# Designing a minibinder for a SepA family effector

The target is a T4SS effector of the SepA family, from Alphaproteobacteria.

Target sequence: MSPVVRISDAAFEGLRLISKWHETDTPSKSVDLLVRRELNRLGLEREVVEELIVDAVGTELIHFKEAPGLSFTKISFAQVDGQDVKKPNWASLLLEMVRALHSKGYSNSRLVSELQIPAKTGQFEESGFKFYRDLQISFQGQSAMDAWKEIERIARKFSISVEVIFHWRDNPKAQYPGKCGKLKVEFDGC

Starting binder sequence: MSKLEEFKRLLEIAVNDQADTAEDAENFYKRLLRQYGADPQEAEEWSRAFKILLKEWKRDNGLR

The two are predicted to dock like this:
Amino acid sequence: MSPVVRISDAAFEGLRLISKWHETDTPSKSVDLLVRRELNRLGLEREVVEELIVDAVGTELIHFKEAPGLSFTKISFAQVDGQDVKKPNWASLLLEMVRALHSKGYSNSRLVSELQIPAKTGQFEESGFKFYRDLQISFQGQSAMDAWKEIERIARKFSISVEVIFHWRDNPKAQYPGKCGKLKVEFDGC
Amino acid sequence: MSKLEEFKRLLEIAVNDQADTAEDAENFYKRLLRQYGADPQEAEEWSRAFKILLKEWKRDNGLR
């Protein structure tokens, strides 16, 4: 049973504008998104943040220490160094990891040399490569599993935290059809 | 590995692991087709393969 709250007309209009900007389906989803983002920004109630994500998916969350089979997964939530990835999928999560590495001073041939996926300096748009203008490099699209392998490797080598919550589509070839999972790399300050 | 085998592998990756919408899947297909420059017979063969992948993708995501 979900709680109900009264909000002002002005706040509701604000939610309408915010929903359009975030492309959420309903005002309730917009509120959940805003609360999740604010709790995360403030570093509060991590378990509540995860519960809001899992409630949106509608199943229990399995925490994986090592990556399971990731074929047929869809990302529900992802962060790189505590920053939300907009419209996350395995490609955009990998891209944000490469961007985080770039922001640490790796550019051009140096950036490419640190990647273990197929990558080239400059524009190269053949054989599944995509050019990323902000990075001035191109790299090849990767499967979910190969993307996570590279994400985890970069995360550990360069101390970039990453978190992803995902679910398997309802496909008999999926390892856990309909289930929800979490993978992360993080670094304790002690 | 042949160009056709690599195209099929990348298409499956894009459709199954990276597409959020049917439009995403179609855009990935069009991009890959352009990148590989298929002749007319190859293009027709890959169109049929894409249609099968798209149908399965739609079923898996609750679409028709």

Every structure and binding effect here is a computer prediction, not a measurement.

## The end of helix 1 and its neighbours

Can you tell me whether the binder gains or loses affinity with Q18A+D20L? It loses a great deal, by prediction. Binder Q18 rests on target A91 and hydrogen-bonds with N89 and the Q142 backbone, while binder D20, in the following loop, also bonds to N89. Alanine and leucine side chains cannot hydrogen-bond, which may be why no reliable complex emerges. The starting sequence remains our working design.

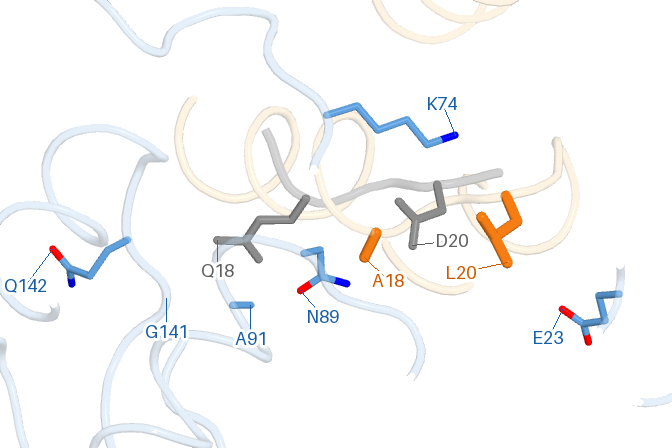
Q18A+D20L near target N89, A91 and Q142, with old side chains gray, new ones orange and target residues blue. In every panel, a dashed line is a polar contact in that particular model; only those that persist from model to model count as bonds in the text.

Would D17V+Q18F hold the target more firmly? No, far less firmly, the prediction says. Binder D17 lies against target A144 and bonds to its backbone. With hydrophobic residues at both 17 and 18, the binder finds no dependable placement, plausibly because backbone groups here need polar partners. We keep neither change.

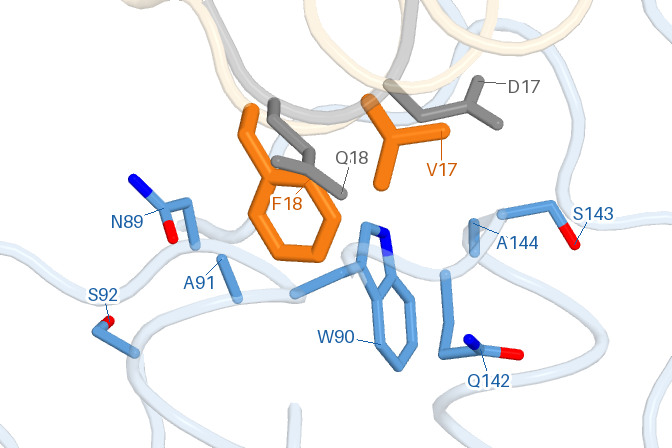
D17V+Q18F laid onto the earlier design's pose, near target N89, W90, A91, Q142 and A144.

What is your call on L10Q+D17N: keep, cut or indifferent? Keep; predicted binding improves greatly. Binder L10 only packs against target S127 and Q140, whereas glutamine lies against G128 and Q140 and bonds to the G141 backbone. N17 trades target A144 for packing on W90 and a bond to the Q142 backbone. Nearby, binder R9 gains a salt bridge to target D146 and I13 reaches G141, although Q18 and D20 lose their hydrogen bonds.

Amides can both donate and accept hydrogen bonds, which probably suits this exposed backbone, but we cannot divide the credit. Both changes enter the working design.

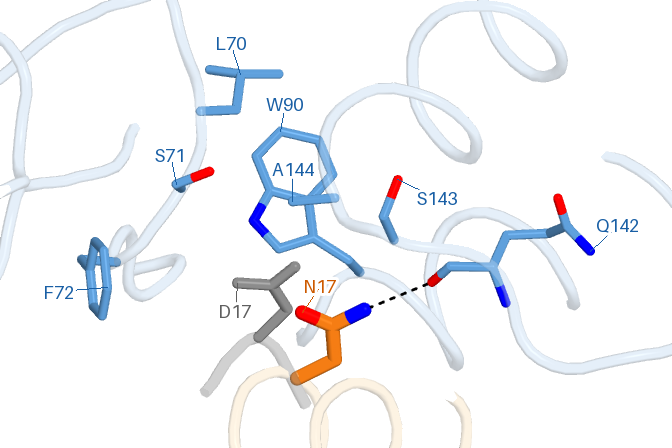
D17N near target W90, Q142, S143 and A144.

Could you tell me whether Q18E+N27G+G37K improves affinity? Yes, modelled affinity rises. Binder E18 still rests on target A91 and adds a salt bridge to K130. K37, in the loop after helix 2, pairs with target E126, where glycine made no lasting contact. Binder Y36 also gains a bond to the target's S127 backbone, while position 27 has no stable contact before or after. Complementary charges are the likely benefit, and all three changes carry forward.

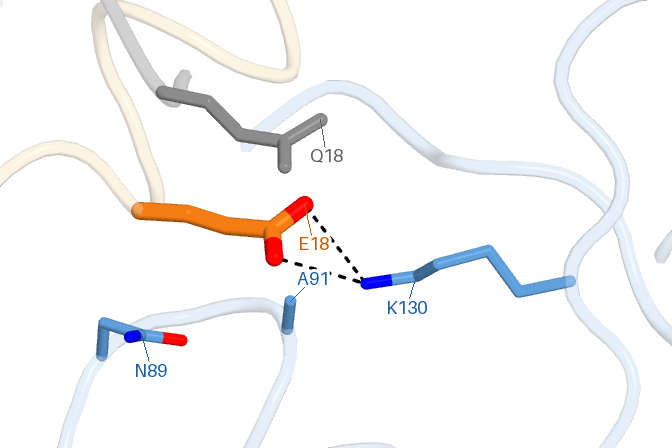
Q18E beside target N89, A91 and K130.

## Contacts across the three helices

Does Y36F+D60S make a better binder? No, it is predicted to be no different. Phenylalanine still packs on target S127 but, lacking tyrosine's hydroxyl, loses the backbone bond. In helix 3, binder S60 keeps aspartate's contact with target R169 and its bond to N171, giving up only the packing on N171. The hydroxyl at 36 and the charge at 60 both seem dispensable. The working design stands.

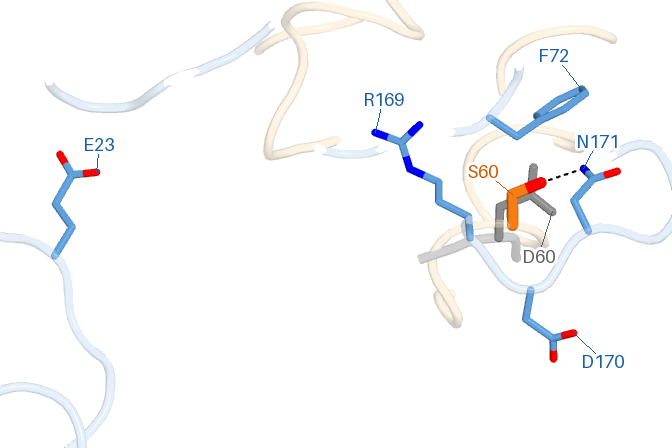
D60S near target R169, D170 and N171.

Does the E18Y+L63F variant gain or lose affinity? It suffers a large predicted loss, with no trustworthy bound pose. Tyrosine cannot replace the salt bridge from binder E18 to target K130, and its ring may fit poorly beside A91. Binder L63, in the tail, has no regular contact to lose, so suspicion falls mainly on position 18. Both changes are dropped.

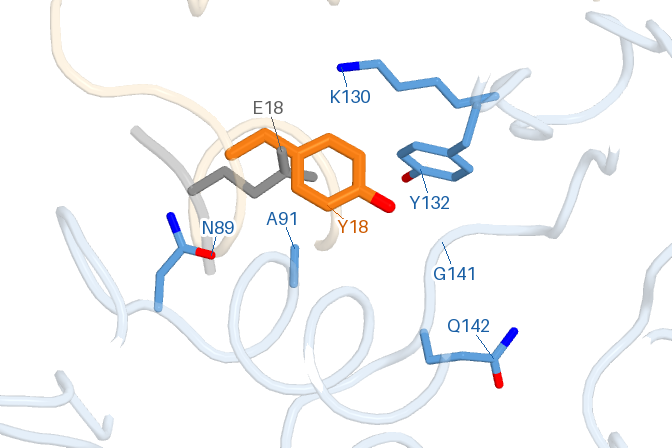
E18Y near target N89, A91, K130 and Y132.

## Helix 3 and the end of helix 2

Had we used E42D+W46F, would the grip be firmer? No, the modelled grip is about the same. Neither helix 3 position holds the target before or after, and each keeps its character, acidic or aromatic. Binder Y36 loses its bond to target S127, again at no evident cost. We leave the working design alone.

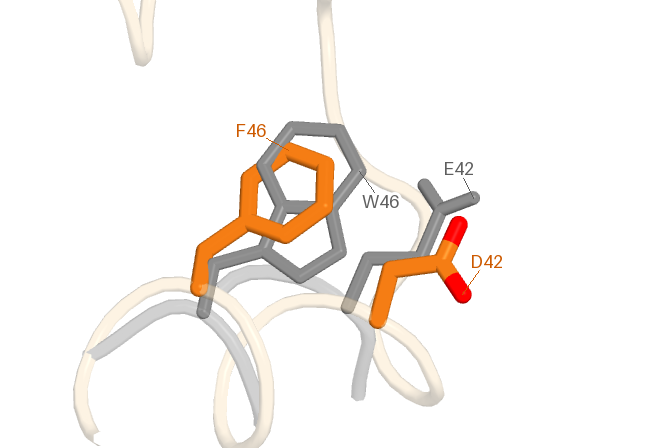
E42D+W46F, with no target residue close enough to draw.

Keep, cut or indifferent on K55E+D60S? Indifferent; computed binding is flat. Reversing the charge at binder position 55 probably matters little because neither side chain engages the target. S60 again touches target R169 and bonds to N171, so a small hydroxyl appears sufficient there. Neither change is adopted.

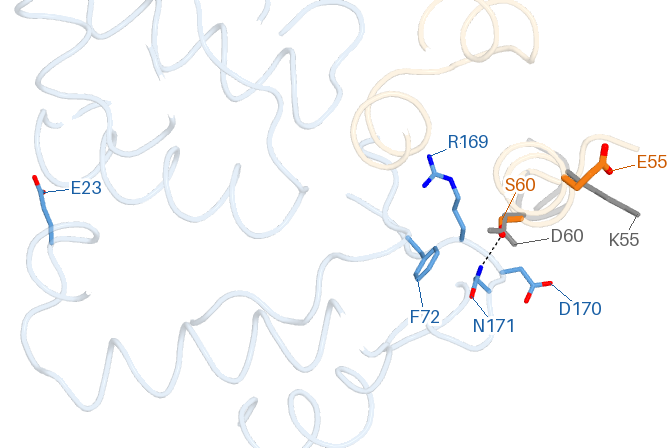
K55E+D60S, with target R169, D170 and N171 among the residues drawn.

Would you kindly say whether A43L+D60S improves affinity? No, predicted affinity is steady. The added bulk at binder position 43 brings no lasting target contact, and S60 preserves the bond to target N171 as before. The working design stays.

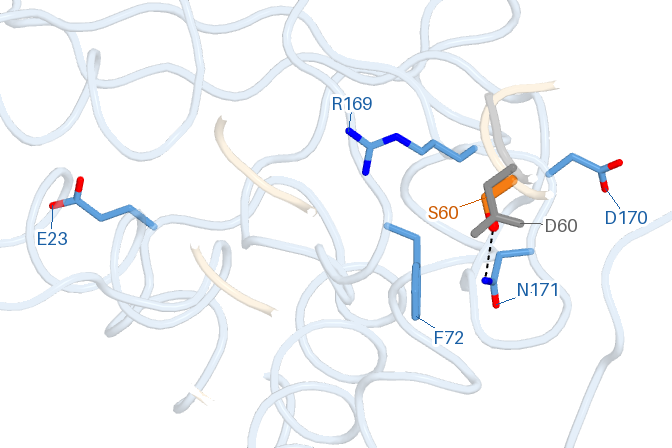
D60S beside target R169, D170 and N171.

Is the binder any better with V15I+Y36F+E44P? No, it is expected to bind much as before. Binder positions 15 and 44 stay out of the interface, and F36 retains packing on target S127 without the hydrogen bond. Binder E6 gains a bond to target Q140, while K37 loses its bridge to E126. These shifts may offset each other, or each may matter little. Nothing carries forward.

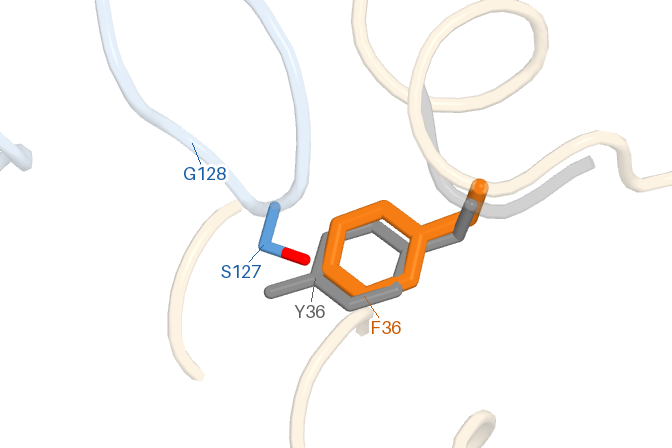
Y36F beside target S127 and G128.

Do we gain or lose affinity with L32A+Y36R? We lose heavily in the prediction, and no convincing complex forms. Binder L32 only grazes target G128, but shrinking it could loosen the helical bundle. Arginine replaces the ring against target S127 with a flexible, charged chain. Since phenylalanine is tolerated, the ring may be what counts, though L32A could equally be responsible. We discard both.

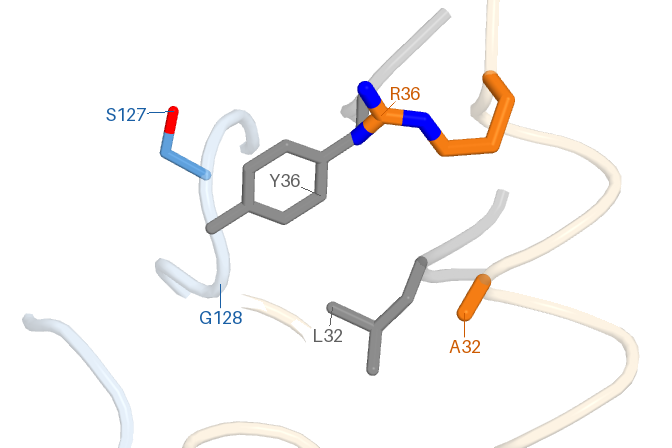
L32A+Y36R laid onto the earlier design's pose, near target S127 and G128.

Would Y36F+Q41E+D60S hold on more tightly? No, about as tightly, by calculation. Binder F36 still lies on target S127, S60 still reaches R169 and N171, and position 41 has no persistent partner as either glutamine or glutamate. The working design is unchanged.

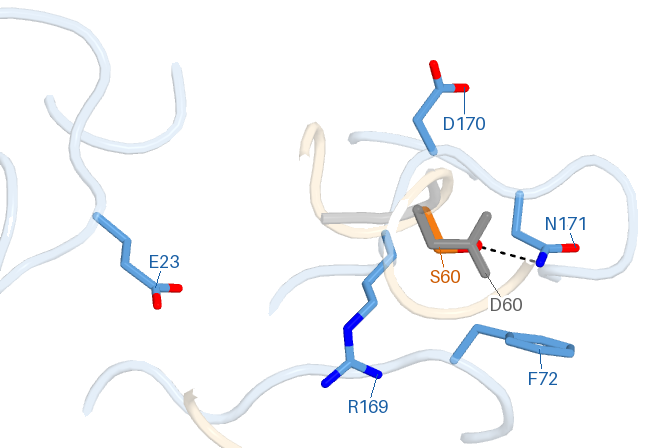
D60S next to target R169, D170 and N171.

## The binding face of helix 1

How would you call I13T+D60H: keep, cut or indifferent? Cut; predicted binding worsens. Binder I13 spans target G141, Q142 and S143, but the smaller, more polar threonine loses S143. H60 keeps the bond and packing with target N171 yet leaves R169, which both aspartate and serine touch. Binder R9 also loses its bridge to target D146. Any of these losses could contribute.

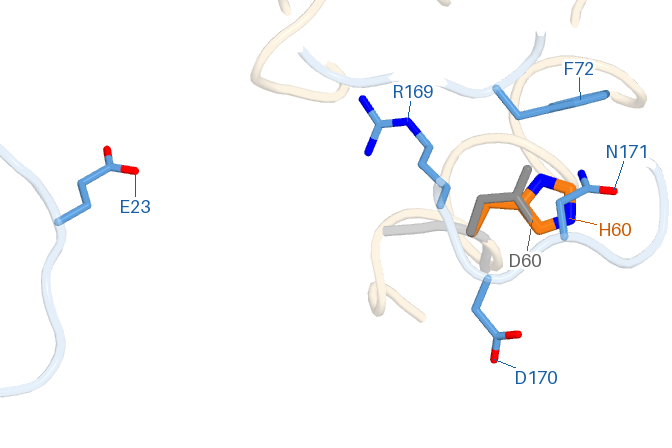
D60H near target R169, D170 and N171.

May I ask whether Q10A+N17K+L32M improves affinity? No, computed affinity drops sharply, and the binder has no credible placement. Alanine cannot make binder Q10's bond to the target's G141 backbone. Lysine is longer than N17 and charged, so it may not fit between target W90 and Q142. The effect of replacing binder L32, at the edge of target G128, is unclear. All three are set aside.

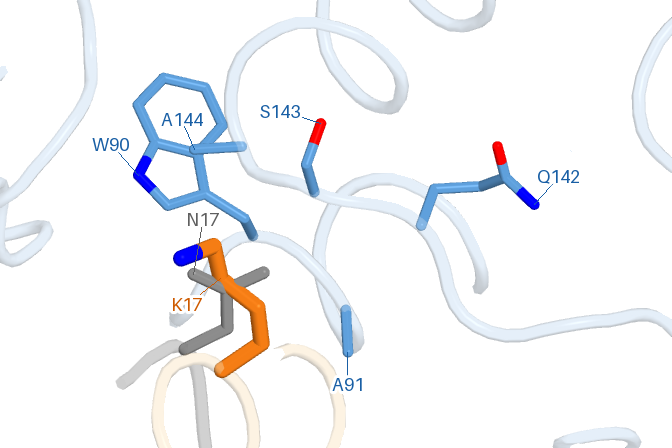
N17K near target W90, Q142, S143 and A144.

Does N17F+E18N+E56N make a better binder? No, a far worse one is predicted. Binder F17 packs against target W90, S143 and A144 but gives up the Q142 backbone bond. N18 touches and hydrogen-bonds with target N89 and A91 but loses the K130 salt bridge. Binder Q10 loses its bond to target G141, R31 leaves K130, and position 56 remains uninvolved. The new contacts apparently cannot repay the lost polar ones, so we keep the working design.

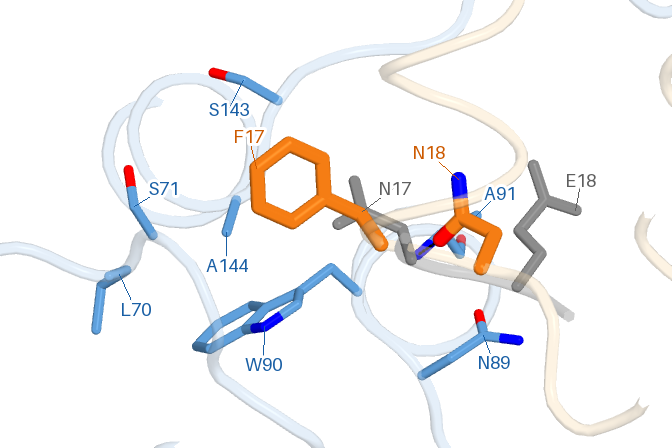
N17F+E18N near target N89, W90, A91, S143 and A144.

Is affinity gained or lost with N17K+R31A+G62A? Much is lost, according to the prediction, and the bound pose is uncertain. Binder R31 packs against target K130 despite their like charges, so alanine removes both a contact and a possible repulsion. Binder G62 has no settled contact. Lysine again displaces the amide that meets target W90 and Q142, making N17K a recurring suspect, though it is never tested alone. These changes are dropped too.

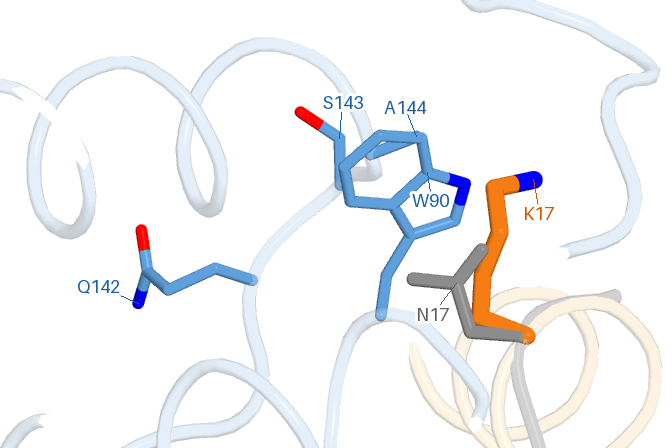
N17K beside target W90, Q142, S143 and A144.

## What the target asks of a binder

The best design carries L10Q+D17N+Q18E+N27G+G37K and is predicted, in a confidently modelled complex, to bind far better than the start.

Its sequence: MSKLEEFKRQLEIAVNNEADTAEDAEGFYKRLLRQYKADPQEAEEWSRAFKILLKEWKRDNGLR

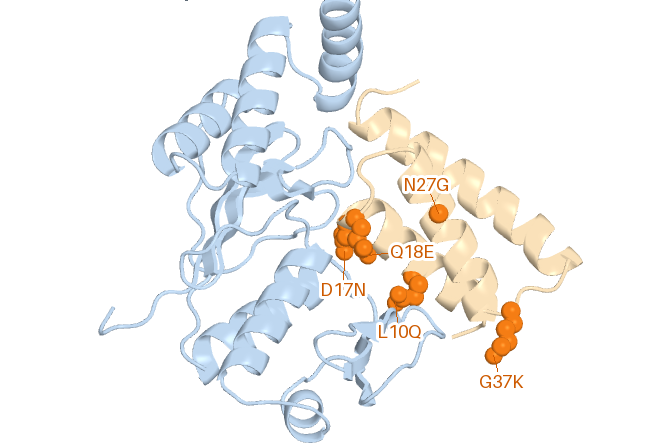
The whole final complex, with the target pale blue, the binder pale orange and side chains that differ from the start as orange spheres.

The predictions favor binder amides at 10 and 17, bonding to the backbone of target G141 and Q142, with isoleucine at 13 covering G141 through S143. They favor glutamate at 18 opposite target K130. Binder R9 and K37 meet target D146 and E126, though the latter bridge appears expendable.

On helix 2, binder Q35 bonds to the backbone of target E125, G128 and F129, while either tyrosine or phenylalanine at 36 serves against S127. Aspartate or serine at 60 suits target R169 and N171, and binder N16 and N61 also bond to R169. N16, Q35 and N61 are never varied, so their importance is untested.

The predictions argue against hydrophobic residues at 17 or 18 and lysine at 17, and suggest caution with L32A+Y36R and I13T+D60H. Because changes always come in groups, these warnings are inferences. The helix 3 changes away from the interface bring no predicted gain.